The target is a polyketide cyclase from Phyllobacteriaceae.

Target sequence: MMARMITMSHDYDAPARELWRIATDWNCLRRAVGKTVTFGPLPAEPMHKGQLIHTTVSLFGVLPAFAYTLKIREFDATAMHLETSESGGGIDRWEHTIDVEPRDHGSRLSDKLVISSGWLTPATALWARIMLSRRHRPRRAMLSESQEARKPADGPFIACLTDKS

Starting minibinder sequence: DDEEEREAKKLQLKIAIKVFKVLTREEDEVIRELRRRRGSEEEEELEEILEEIREVLPGLRNRIEILGRELGDEEALEFAEENA

All structures and outcomes described here are computational predictions, not measurements.

The first trial makes the replacements V56→F and R63→I in helix 2 of the starting binder, which serves as the parent. Our model suggests that the pair hinders recognition of the target. F56 keeps the valine's contacts with target A123 and L126 and adds P122, but I63 gives up the arginine's contact with target W119, and binder E52 slips off target L126. These losses may outweigh what the larger ring adds. The parent is kept.

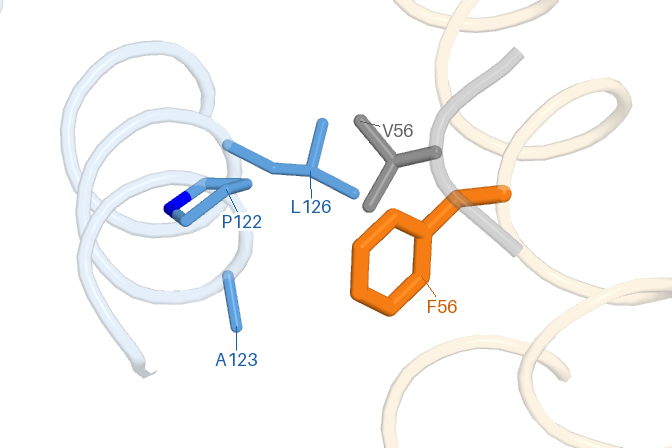
V56→F beside target P122, A123 and L126, with the old side chain in gray, the new one in orange and target residues in blue. In every panel, a dashed line is a polar contact in that particular model; only those that persist from model to model count as bonds in the text.

Were the binder to take on Q12→Y, R37→W, E52→Y and R63→S, the predicted result would be a large loss of binding. In the parent, Q12 and R63 rest against target W119, R37 lies against target R137, and E52 forms a salt bridge with target R129. The variant cannot be placed reliably on the target, so its contacts cannot show which replacement is responsible. None is retained.

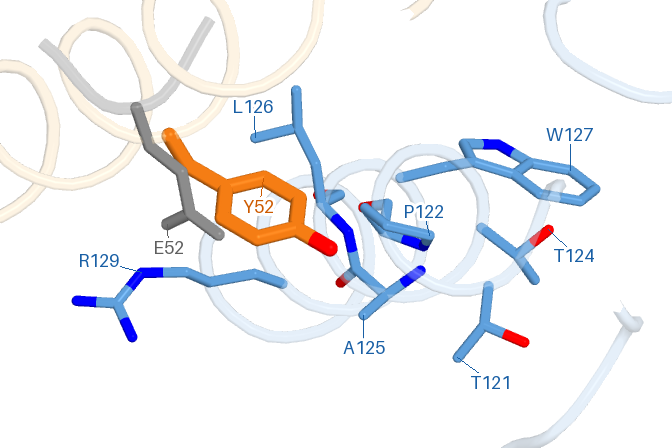
E52→Y near target A125, L126 and R129, with the variant superimposed on the parent's pose.

The predicted affinity conferred by E41→S and I49→E trails that of the parent by a wide margin, and no dependable bound arrangement emerges. Binder E41, in a loop, has no stable partner in the parent, whereas I49 in helix 2 meets target I130. Burying a carboxylate against a hydrocarbon side chain is costly, which makes I49→E the likelier cause, although the trial does not isolate it.

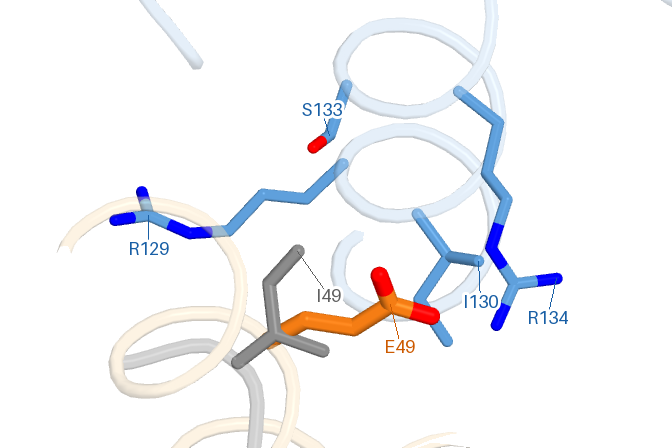
I49→E near target R129, I130, S133 and R134, overlaid on the parent's pose.

The next trial combines Q12→Y, E45→Y, E52→Q and L67→V. Our model suggests that this set severely hinders recognition, leaving the binder's position uncertain. The parent's E45 lies against target M8 and hydrogen bonds to target H10 and S133, a polar site that may not accommodate tyrosine. Glutamine at binder position 52 also lacks the charge that pairs with target R129. The parent stands.

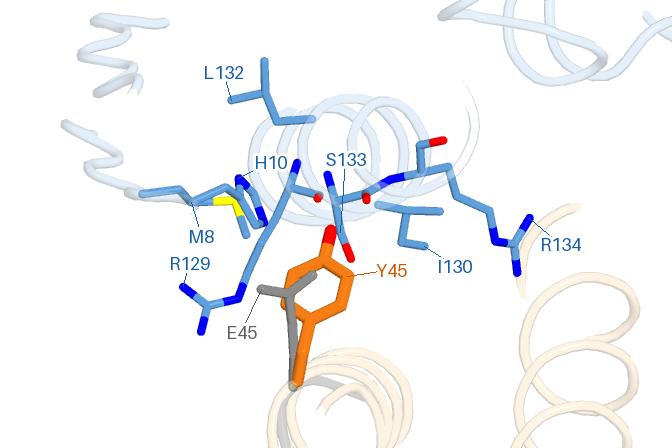
E45→Y near target M8, H10 and S133, overlaid on the parent's pose.

Were the binder to adopt E52→L, I53→L, L60→H and R63→V, binding would be expected to fall sharply. All four sit in helix 2, where the parent's E52 and I53 together cover target L126, R129 and I130, and its L60 and R63 meet target W119. Disturbing both patches at once may leave too little support, but the variant yields no trustworthy complex in which to check this.

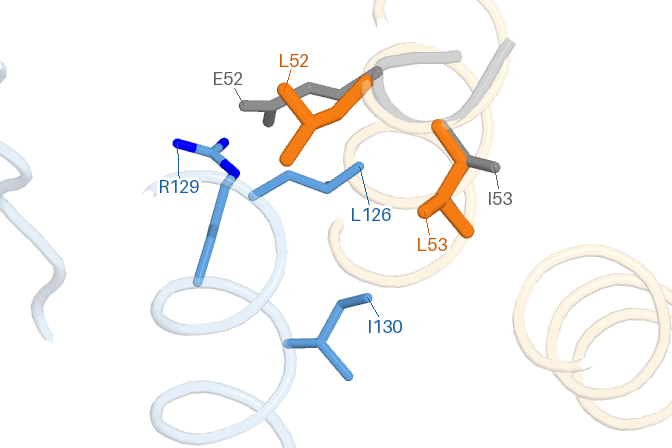
E52→L and I53→L near target L126, R129 and I130, overlaid on the parent's pose.

The modelled affinity conferred by A8→S, L46→N, E47→K and E52→L roughly equals that of the parent. The first three positions make no lasting target contact before or after. L52 loses the salt bridge to target R129 but lies against both that arginine and L126, and small gains appear elsewhere, including a hydrogen bond from binder Q12 to target W119. The charge at position 52 thus seems dispensable in this setting. With no clear gain, the parent is unchanged.

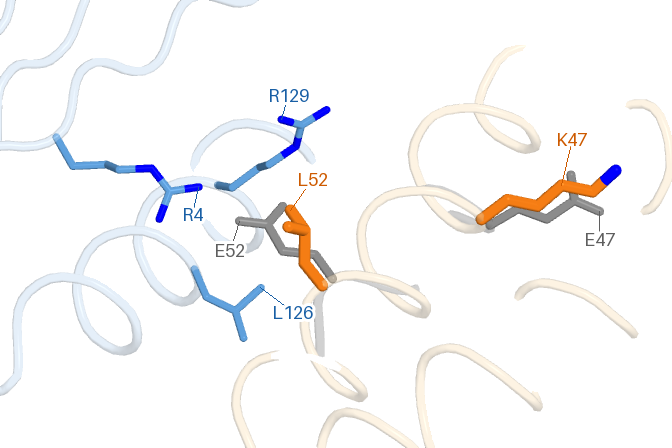
E52→L and E47→K with target R4, L126 and R129.

Our model suggests that K18→V, E42→D, E45→Q and E52→L together hinder recognition. V18 still reaches target L63, and L52 still reaches target L126. However, D42 loses the salt bridges to target R137 and R140, and Q45 loses its hold on target M8, H10 and S133. New contacts along binder helix 1 apparently fail to compensate for releasing this end of helix 2.

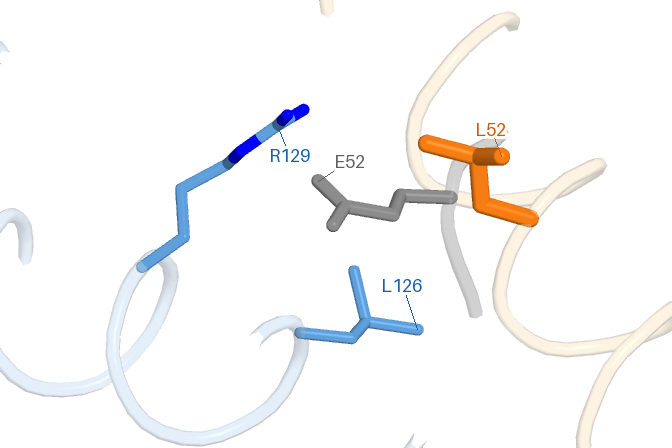
E52→L with target L126 and R129.

Were the binder to take on E42→D and E78→R, the predicted result would be essentially no change in binding. Position 78, in helix 3, has no stable target contact. Aspartate, one methylene shorter than glutamate, only grazes target H136 and R137 and forms neither of the old salt bridges. Its tolerance here suggests that E42→D alone does not explain the preceding loss. The starting design remains the parent.

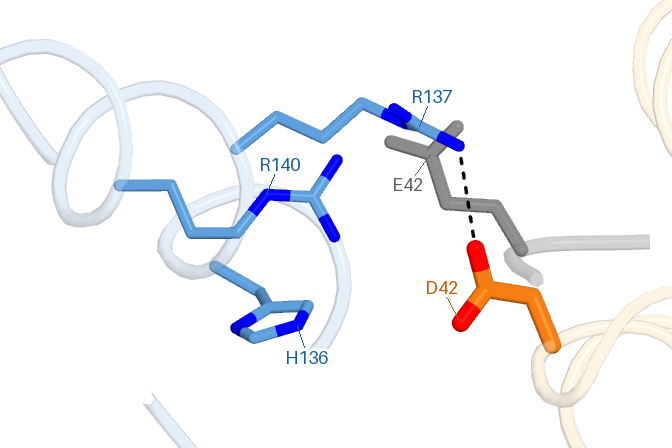
E42→D with target H136, R137 and R140.

The computed affinity conferred by I15→T and R37→Y, both in helix 1, exceeds that of the parent. Position 15 only brushes target L120 with either side chain. Binder R37 holds a positive charge close to target R137, and tyrosine preserves the contact without that charge. Relief of repulsion is a plausible explanation, though the two replacements are not tested separately. Both pass into the new parent.

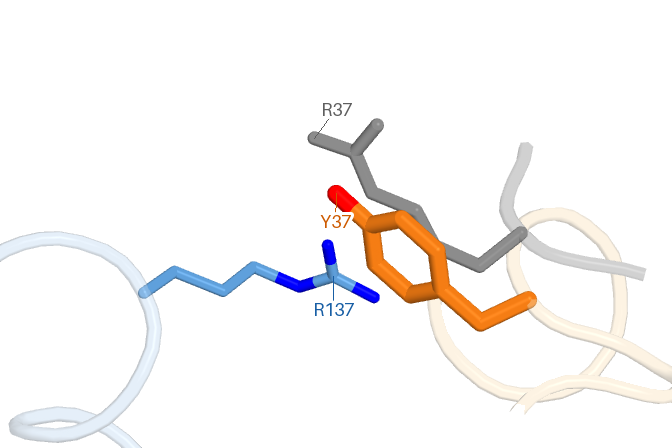
R37→Y with target R137.

Our model suggests that adding Q12→E and I49→L greatly hinders recognition. Locally, little seems amiss: E12 stays against target W119 and hydrogen bonds to it, while L49 contacts target R129 as well as I130. Elsewhere, binder A16 leaves target W119 and binder E45 leaves target M8. The fit may have shifted, but the contacts do not explain so large a loss. Neither replacement is kept.

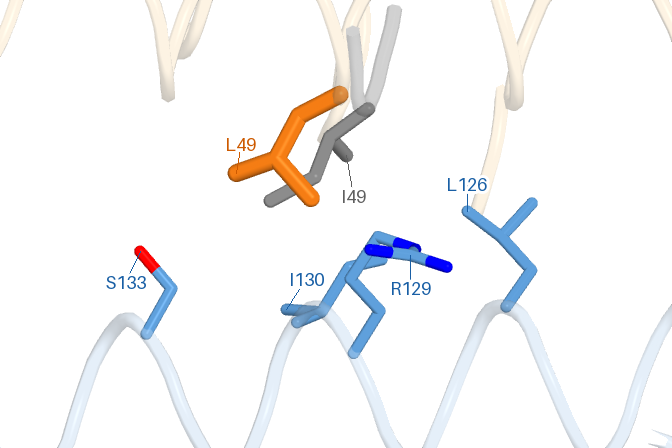
I49→L with target L126, R129, I130 and S133.

Were the binder to acquire E26→L and E42→D, the expected result would be a large loss of binding. L26, in helix 1, retains contact with target F60 and I130 but cannot reproduce the glutamate's salt bridge to target R134. D42 pairs with target R137 but no longer with R140, and binder E48 loses its bridge to target R129. Since E42→D is tolerated in an earlier background, suspicion falls on E26→L or on the combined loss of charge pairs.

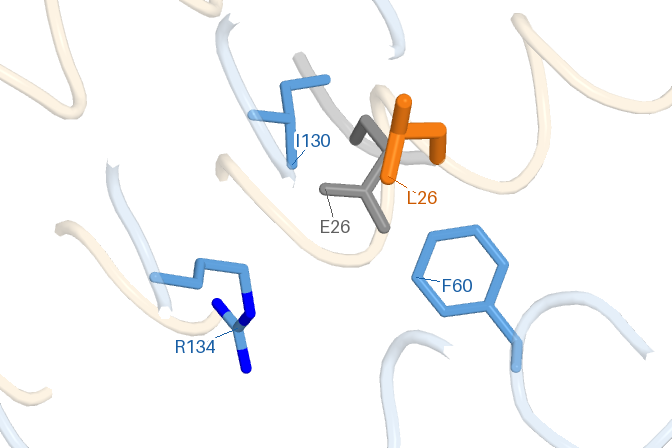
E26→L with target F60, I130 and R134.

The predicted affinity conferred by A8→D, E29→K, V30→T and P58→E exceeds that of the parent. D8 and E58 make no persistent target contact, and T30, like the valine, only skims target R134. K29 lies more fully against that arginine despite their like charges. Binder T15 gains contact with target W119, and binder E45 fits more closely against target H10. Removing a proline may make helix 2 more regular, and the added acids may suit this arginine-rich surface, but no single replacement can be credited. All four enter the new parent.

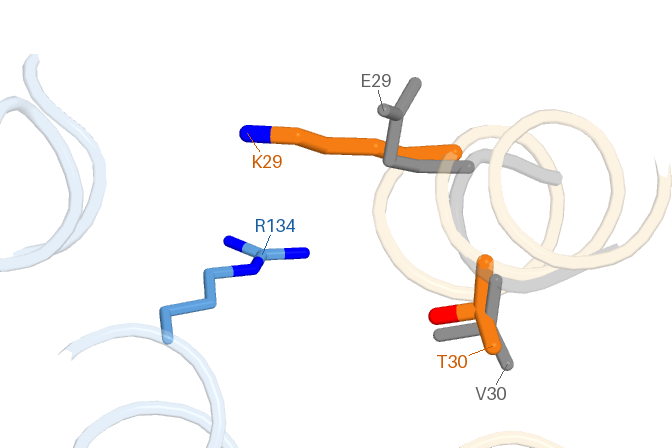
E29→K and V30→T with target R134.

Our model suggests that A16→R and I53→L hinder recognition. R16 remains against target W119, while L53 keeps target L126 but loses I130. Binder K18 and R63 also part from target L63 and W119, respectively. Leucine's different branching may fit the target helix less well, or the bulky arginine may displace its neighbours. The parent is retained.

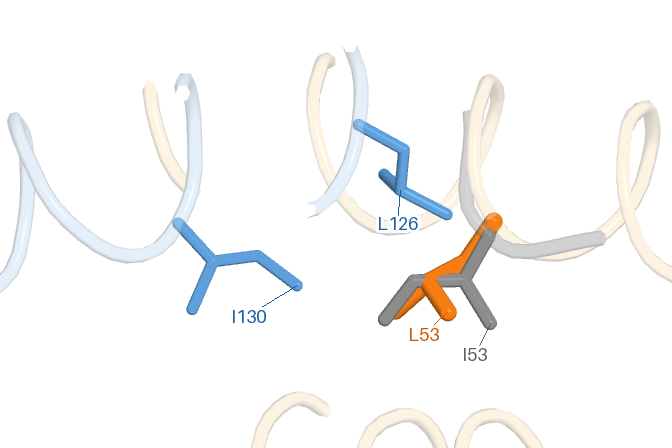
I53→L with target L126 and I130.

Were the binder to take on L23→V, K29→H, E42→K and I53→W, predicted binding would drop steeply. W53 adds target W127 to its contacts, but the shorter V23 no longer reaches target L126, and H29 scarcely meets target R134. K42 loses the bridges to target R137 and R140, which probably repel it, and binder E33, Y37 and E41 also lose their arginine partners. One added aromatic contact appears insufficient to offset this.

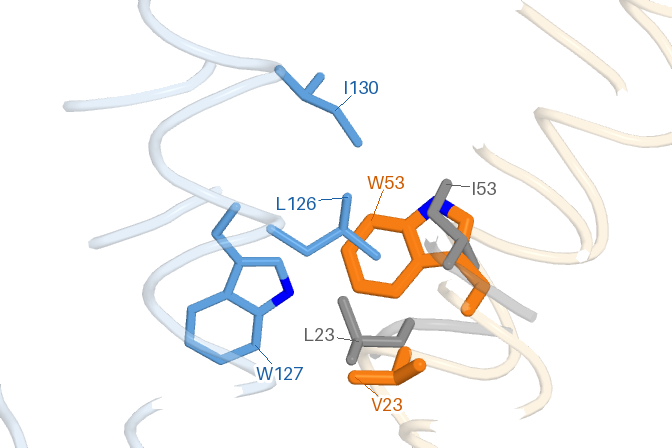
I53→W and L23→V with target L126, W127 and I130.

The modelled affinity conferred by K18→L, V22→I, E45→K and I49→L falls far below that of the parent. L18 and I22 preserve the contacts with the target loop bearing F60 and L63. K45, however, loses target M8, H10 and S133, and L49 makes only glancing contact with target L126 and I130. Binder T15, E33 and Y37 lose contacts too. The pattern points toward the two helix 2 replacements without separating them.

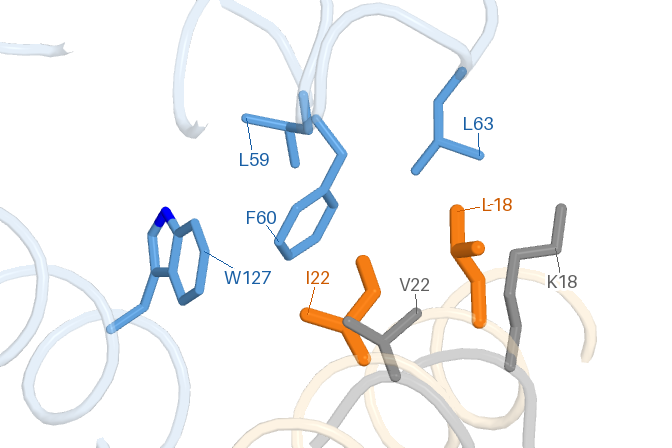
V22→I and K18→L with target L59, F60, L63 and W127.

Our model suggests that Q12→M, E33→K, E52→Y and I53→Q strongly hinder recognition, and it finds no reliable placement for the variant. The parent's E33 and E52 pair with target R134 and R129, while its I53 sits against target L126 and I130. Removing both acids, adding a positive charge and making a hydrophobic contact polar could each contribute. The parent stays.

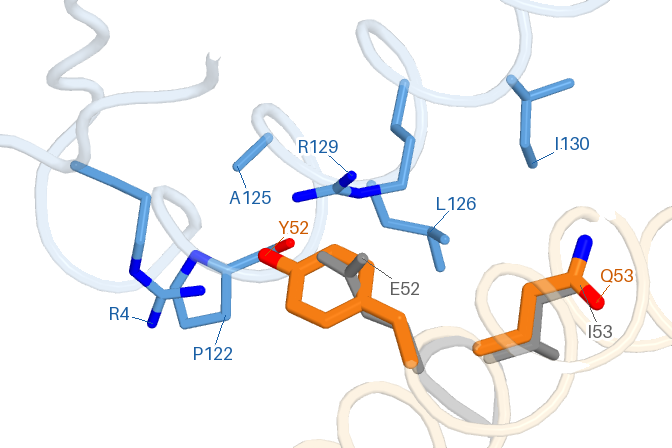
E52→Y and I53→Q near target L126, R129 and I130, overlaid on the parent's pose.

The best design overall therefore carries A8→D, I15→T, E29→K, V30→T, R37→Y and P58→E. It is predicted to bind far better than the starting design, and its interface is modelled with confidence.

Final sequence: DDEEEREDKKLQLKTAIKVFKVLTREEDKTIRELRRYRGSEEEEELEEILEEIREVLEGLRNRIEILGRELGDEEALEFAEENA

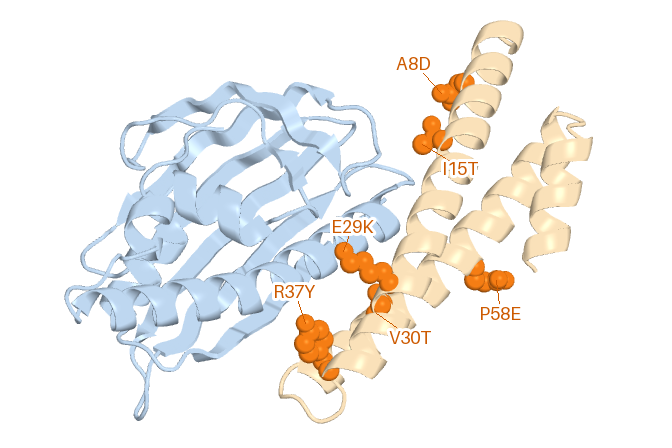
The final complex, with the target in pale blue, the binder in pale orange and side chains that differ from the start as orange spheres.

The predictions favor a binder with an aliphatic centre and an acidic border. Binder L23, I49, I53 and V56 cover the target helix around L126 and I130, and every variant that alters one of them fares worse, even with leucine for isoleucine, though always alongside other replacements. Binder K18 and V22 cover the target's F60 and L63 patch, while binder Q12, T15, A16 and R63 surround target W119.

Around this centre, the predictions favor glutamates at binder positions 26 and 33 for target R134, at 41 and 42 for the target's R137 and R140 patch, and at 45 for hydrogen bonds to target H10 and S133. Binder position 42 can tolerate aspartate, and position 52 leucine, in some combinations. The favored design also has an uncharged aromatic residue at 37 and no proline at 58. The changes to avoid are lysine at 33, 42 or 45, polar residues at 49 or 53, and extra bulk in the centre, although binder K29 shows that a positive charge near a target arginine can sometimes be accommodated.